Researcher: What surface does this minibinder cover on its target, a bacterial condensation domain-containing protein?

The target sequence is: MVLRSVSPSADIGSLRMWHVTLTVSGESQPIDHVRQALERLSHAHPFLLEARYGNDRAELRYWEEAEGMDAAVAIASAMWGTNERSSRLPGWDVVGLQVLDRQTYLLHEPLRVLPPEGRIAPF

The starting binder is: MKEIYRDTLSDSFKVGDLKDKAELTFTVYDDEDSDELKVEQVVKVDLENEDGSATQYVENTLYVPKGEDAEEEIQDIAAFGEEFFNNFIND

Folding the sequences together gives this model.
Amino acid sequence: MVLRSVSPSADIGSLRMWHVTLTVSGESQPIDHVRQALERLSHAHPFLLEARYGNDRAELRYWEEAEGMDAAVAIASAMWGTNERSSRLPGWDVVGLQVLDRQTYLLHEPLRVLPPEGRIAPF
Amino acid sequence: MKEIYRDTLSDSFKVGDLKDKAELTFTVYDDEDSDELKVEQVVKVDLENEDGSATQYVENTLYVPKGEDAEEEIQDIAAFGEEFFNNFIND
């Protein structure tokens, strides 16, 4: 497959991979509205691994590229507020964050089983 | 819904003592009842060491409106996925 080459800039040499678990919460919404908001988010955010949700809380898990831990945390902390589709859950804010580098995540996190509903499913 | 395109990129990498393999599969589906194409990217990561093995998946699903710009938008998505894959295995 040859569709578009990656730029050979310094970004290639300094970026690392980080696994992010982001928890957002806010005023209770109908469950279908939360699901639809998360599905819209997944259309805008590449490599959103999965999301789990309820009426007033969601847990997002995805991979992010960043030069170091501080950068990964900053990007993840801002992701919810800078994504126009996430703003369709009024009053919802980031309430939790876990960031692990690729090696730590792959060596220490348990095998995950995809739920029957797919990558976006209720708790 | 009908698969109209598929491509796969594979490579090997190491995490600590793990001998790992990763595979990016890029698939485009055409839903005749929809004005959008479904674009699916799946990174499959096979982790293996002397004690056992595990498989993990990283998935991305996007929708592209059918029309004159669809091919270019699909190519942009594929390029981004390949960049992600290369950065993932080379970390």
């Amino acid at each position: 497959m040859v569709l578009r080459s990656v730029s050979p800039s310094a970004d290639i040499g300094s970026l690392r991979m980080w696994h992010v678990t982001l928890t957002v919460s806010g005023e209770s919404q109908p469950i279908d509205h939360v699901r639809q908001a998360l599905e819209r988010l997944s259309h805008a955010h590449p490599f959103l691994l999965e999301a789990r949700y309820g009426n007033d809380r969601a847990e997002l898990r995805y991979w992010e590229e960043a030069e170091g831990m501080d950068a990964a945390v900053a990007i993840a902390s801002a992701m919810w507020g800078t994504n126009e589709r996430s703003s369709r859950l009024p009053g919802w804010d980031v309430v939790g964050l876990q960031v692990l580098d690729r090696q730590t995540y792959l060596l220490h996190e348990p095998l995950r089983v995809l739920p029957p509903e797919g990558r976006i499913a209720p708790f | 819904m009908k698969e109209i395109y598929r491509d796969t990129l594979s490579d090997s990498f190491k995490v600590g003592d793990l001998k790992d393999k990763a595979e990016l599969t890029f698939t485009v589906y055409d839903d005749e009842d929809s004005d959008e194409l479904k674009v699916e990217q799946v990174v499959k990561v096979d982790l293996e060491n002397e004690d056992g093995s595990a498989t993990q998946y990283v998935e991305n699903t996007l929708y592209v409106p059918k029309g004159e710009d669809a091919e270019e938008e699909i190519q942009d998505i594929a390029a981004f996925g390949e960049e992600f894959f290369n950065n993932f295995i080379n970390d």

Modeller: It covers a largely hydrophobic patch around target Met17, Phe47 and Trp63, the charged Glu65, and a helix bearing Arg102 and Leu106. All structures and binding effects here are computed and would need checking by experiment.

Researcher: What does tryptophan in place of Glu83, in the binder's helix, do?

Modeller: It is expected to hurt. Glu83 sits near the like-charged target Glu65, but tryptophan leaves no reliable binding pose, so removing the charge is apparently not enough.

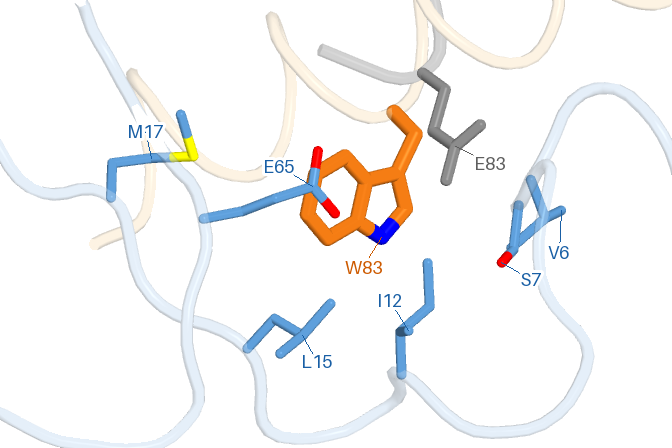
Tryptophan in place of Glu83 near target Met17 and Glu65, with the old side chain gray, the new orange and target residues blue. Dashes in these pictures mark polar contacts in a single prediction; a bond that most other predictions lack is treated as absent in the text.

Researcher: And isoleucine in place of Gln75, with methionine in place of Gly81?

Modeller: The pair is predicted to impair binding. The original helix residues graze target Leu3 and Phe47, respectively. The variant cannot be placed reliably, leaving the cause unclear.

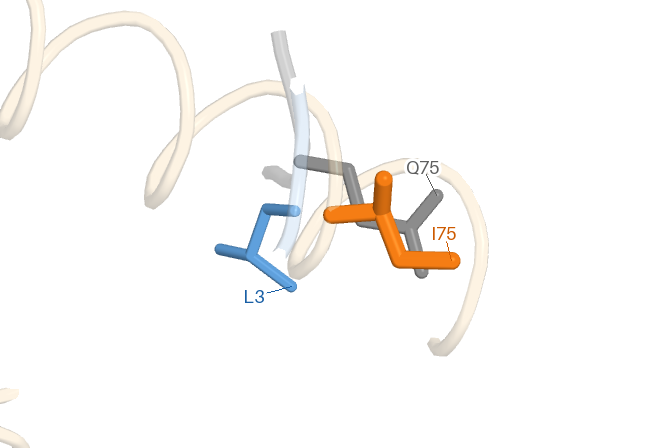
Isoleucine in place of Gln75, overlaid on the earlier pose beside target Leu3.

Researcher: What about phenylalanine in place of Val43 and serine in place of Val58?

Modeller: This is expected to be a far stronger binder and becomes the working design. Phe43 rests against target Phe47, which valine hardly reached. On the next strand, Ser58 keeps target Phe47 and trades Trp63 for Leu49. The binder shifts, bringing its Leu24 onto Phe47 and its Tyr5 and Phe26 onto target Leu3. Aromatic packing plausibly contributes, but neither mutation is tested alone.

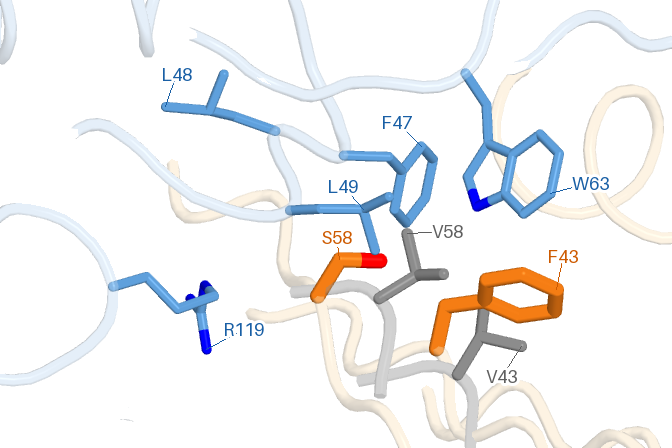
Phenylalanine in place of Val43 and serine in place of Val58, with target Phe47, Leu49 and Trp63.

Researcher: How do tyrosine in place of Leu24 and threonine in place of Asp91 fare?

Modeller: They are inferior by the score. Tyr24 only brushes target Phe47, and binder Gln41, Glu59 and Asn60 lose their contacts with it. Thr91 still hydrogen-bonds to target Met17 but lacks aspartate's salt bridge to target Arg102. Either mutation could be responsible.

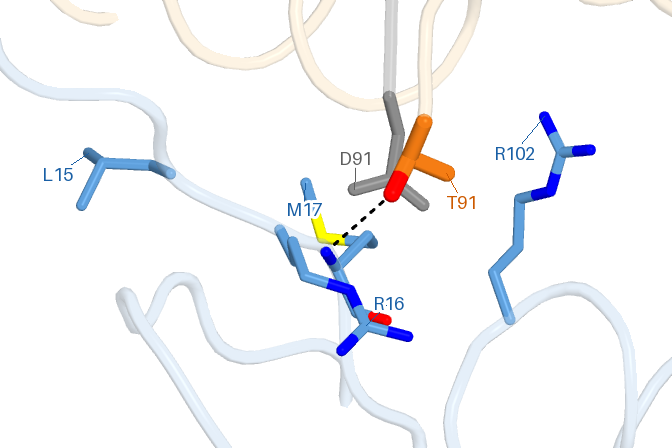
Threonine in place of Asp91, with target Arg16, Met17 and Arg102.

Researcher: And histidine in place of Tyr57, with leucine in place of Asp91?

Modeller: A weaker binder is expected. Position 57 stays marginal, while Leu91 lies against target Leu15 and Arg16, giving up the bonds to Met17 and Arg102. Both rounds suggest that an acid suits this arginine-rich spot, though neither isolates it.

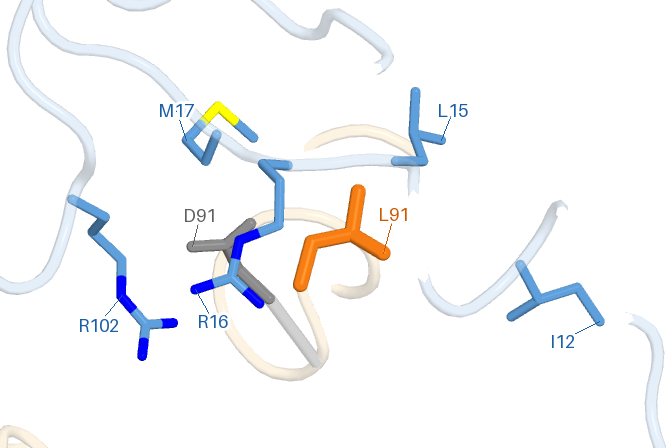
Leucine in place of Asp91, with target Leu15, Arg16 and Arg102.

Researcher: What happens with isoleucine in place of Phe88?

Modeller: It is predicted to impair binding severely. Isoleucine still meets target Met17 and Trp63 and keeps the backbone hydrogen bond to Arg102, but no longer packs against that arginine. Binder Phe13 also loses target Arg102 and Leu106. The broad ring probably fills space that a shorter, branched side chain cannot.

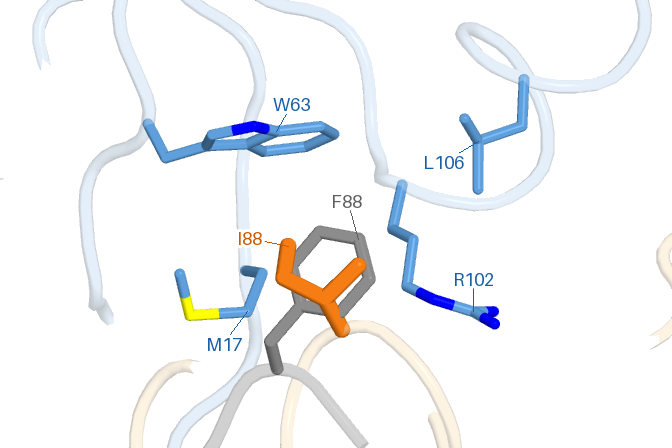
Isoleucine in place of Phe88, with target Met17, Trp63 and Arg102.

Researcher: What of aspartate in place of Glu50 and isoleucine in place of Glu59?

Modeller: Predicted binding is about level, so neither is kept. Loop position 50 has no lasting contact either way. Ile59 loses the salt bridge to target Arg119 but adds a backbone hydrogen bond with target Leu48, and further bonds form nearby, perhaps compensating.

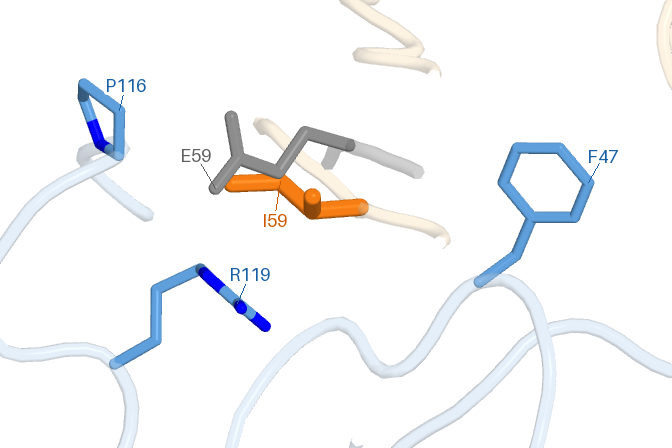
Isoleucine in place of Glu59, with target Phe47 and Arg119.

Researcher: And serine in place of Phe88?

Modeller: That is expected to hurt greatly. Phenylalanine spans target Met17, Trp63 and Arg102, whereas small, polar serine yields no dependable pose. This again suggests a need for a large hydrophobic ring.

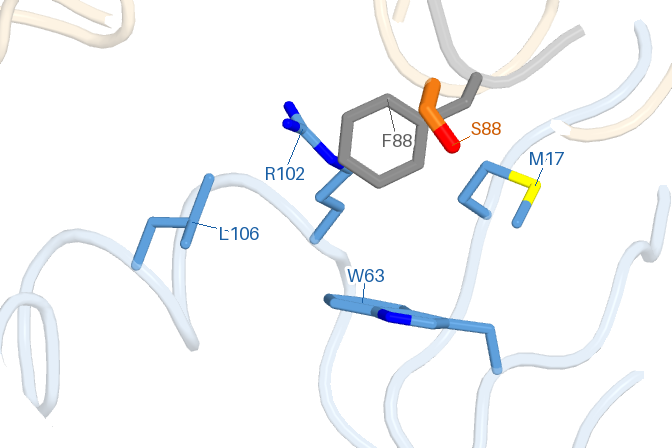
Serine in place of Phe88, with target Met17, Trp63 and Arg102.

Researcher: How about leucine in place of Asp51 and isoleucine in place of Phe84?

Modeller: The variant is far inferior by the score. Position 51 loses its faint touch on target Pro110 and Leu111. Ile84 contacts target Phe47 and Glu65 but lets go of Met17 and Trp63. The missing ring seems the likelier cause, though the mutations come together.

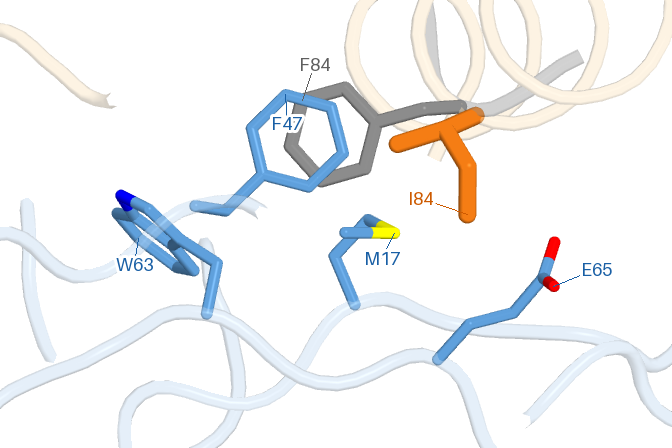
Isoleucine in place of Phe84, with target Met17, Phe47, Trp63 and Glu65.

Researcher: What does arginine in place of Glu83 do?

Modeller: It is expected to help and joins the working design. By now Glu83 has no stable contact, while arginine lightly touches target Ser9 and Glu65. A positive charge near Glu65, which tryptophan does not offer, may explain the gain.

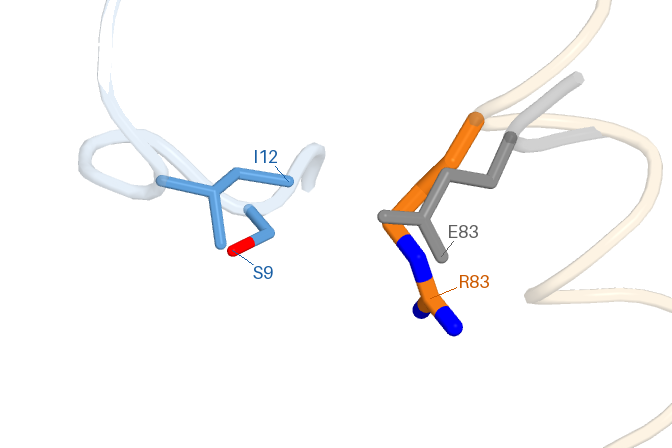
Arginine in place of Glu83, with target Ser9 and Ile12.

Researcher: And glutamine in place of Phe13, with isoleucine in place of Asn60?

Modeller: This is expected to be a much weaker binder. Phe13 lies against target Arg102 and Leu106, whereas glutamine only skims Arg102. Ile60 keeps target Phe47 but swaps Pro46 for His45, and binder Glu59 loses its backbone bond to Phe47. Both sites may contribute.

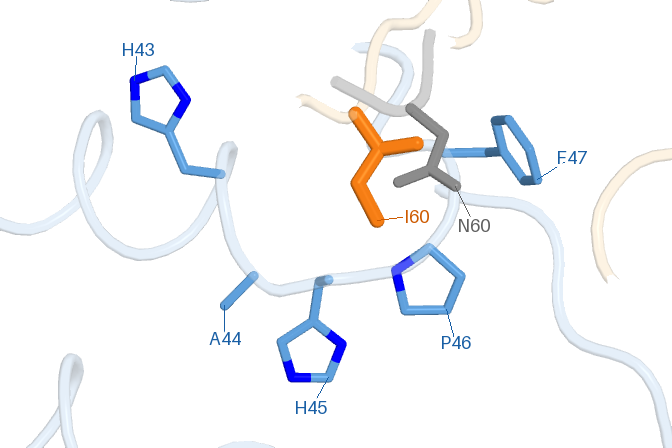
Isoleucine in place of Asn60, with target His45, Pro46 and Phe47.

Researcher: What about isoleucine in place of Gly52?

Modeller: It is predicted to impair binding sharply. Isoleucine presses on target Leu111, which glycine scarcely meets, but the binder moves and its Tyr5 and Phe26 leave target Leu3. The earlier fit may depend on glycine's small size or backbone freedom.

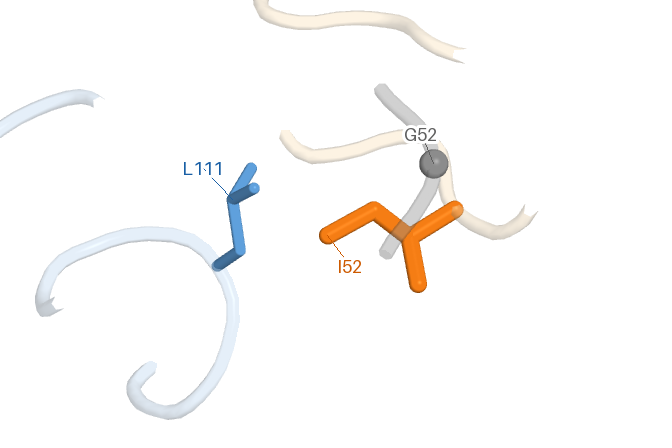
Isoleucine in place of Gly52, with target Leu111.

Researcher: How do phenylalanine in place of Tyr5 and valine in place of Asp20 fare?

Modeller: They are predicted to improve binding, and both enter the working design. Either ring at position 5 contacts target Leu3, while Val20 newly grazes target Leu106. Binder Leu18 gains target Leu106 and Pro110, and binder Arg83 forms a salt bridge with target Glu65, although some contacts elsewhere disappear. A more hydrophobic surface may suit these leucines, but the credit cannot be divided.

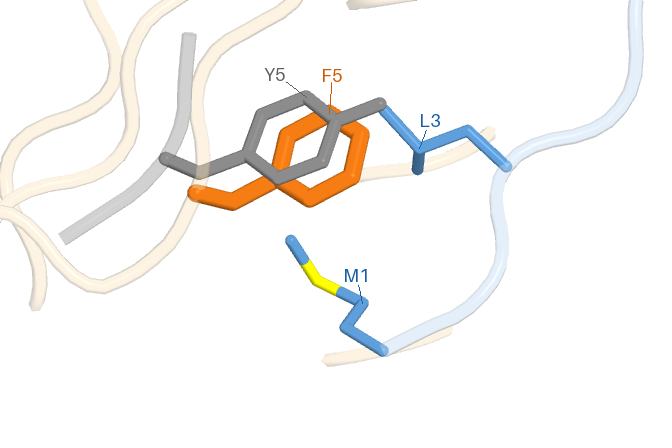
Phenylalanine in place of Tyr5, with target Met1 and Leu3.

Researcher: And arginine in place of Asn86?

Modeller: It is expected to make little difference and is not kept. Asparagine just reaches target Pro8 and arginine finds no steady partner, suggesting a peripheral position.

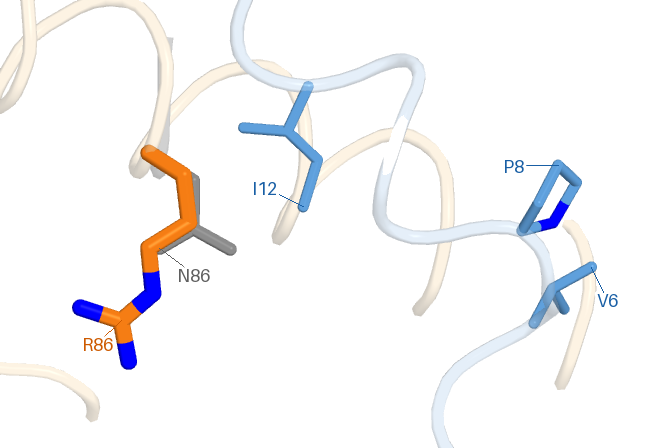
Arginine in place of Asn86, with target Val6, Pro8 and Ile12.

Researcher: What of proline in place of Ser58 and arginine in place of Asn60?

Modeller: Together they are expected to hurt. Pro58 retains target Phe47 and Leu49, but Arg60 loses target Pro46, and the intervening Glu59 loses its backbone bond to Phe47. Proline may distort the strand, or arginine may fit poorly.

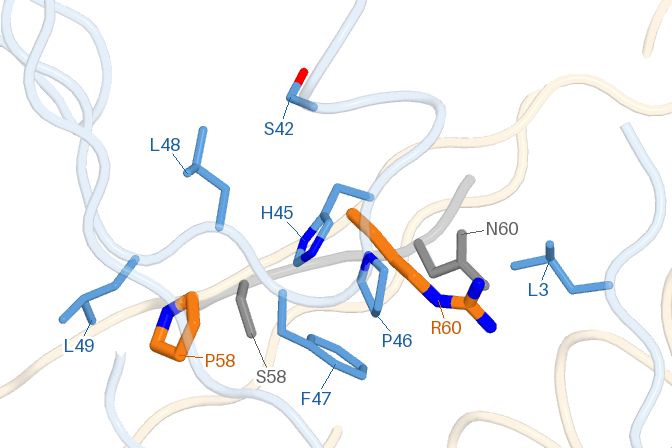
Proline in place of Ser58 and arginine in place of Asn60, with target Pro46, Phe47 and Leu49.

Researcher: And arginine in place of Gln56, with glutamine in place of Glu59?

Modeller: The variant is comparable by the score, so the working design stands. Arg56 exchanges target Leu49 for Leu114 and a hydrogen bond to Arg112's backbone. Gln59 preserves the backbone bond to target Phe47, as isoleucine does, which may explain this position's tolerance.

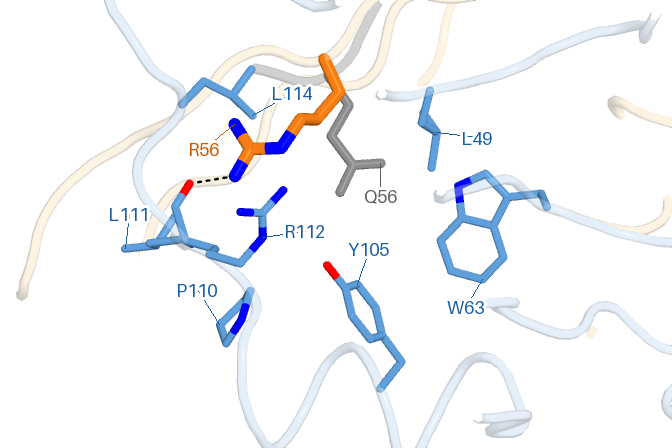
Arginine in place of Gln56, with target Leu49, Arg112 and Leu114.

Researcher: Which design ranks highest overall?

Modeller: The one carrying Phe5, Val20, Phe43, Ser58 and Arg83. It is expected to be a far stronger binder than the start, with a confidently modelled interface.

Its sequence is: MKEIFRDTLSDSFKVGDLKVKAELTFTVYDDEDSDELKVEQVFKVDLENEDGSATQYSENTLYVPKGEDAEEEIQDIAAFGERFFNNFIND

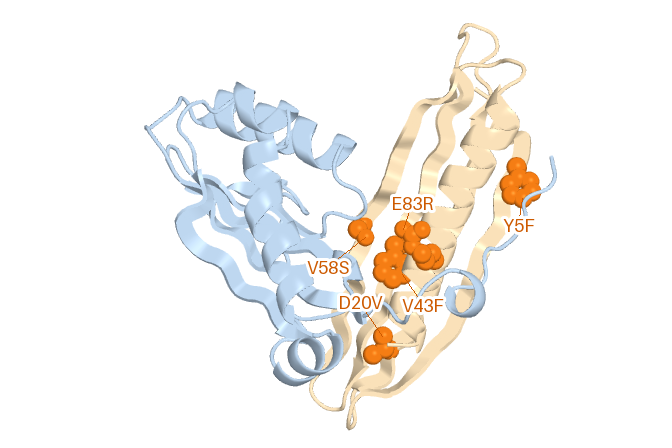
The final complex, with the target pale blue, the binder pale orange and side chains that differ from the start as orange spheres.

Researcher: So what does this target want from a binder?

Modeller: The predictions favor an aromatic core: binder Phe84 and Phe88 over target Met17 and Trp63, binder Phe43 against target Phe47, and binder Phe13 against target Arg102 and Leu106. Binder Phe5 and Phe26 extend that hydrophobic cover to target Leu3.

Around the core they favor complementary charges, with binder Arg83 facing target Glu65 and, less certainly, binder Asp91 facing target Arg102. The binder strand carrying Ser58 and Asn60 does best with its backbone bond to target Phe47 intact. The predictions argue against shrinking the central rings, adding bulk at Gly52, or putting tryptophan at 83, and more tentatively against proline at 58 or replacing Asn60.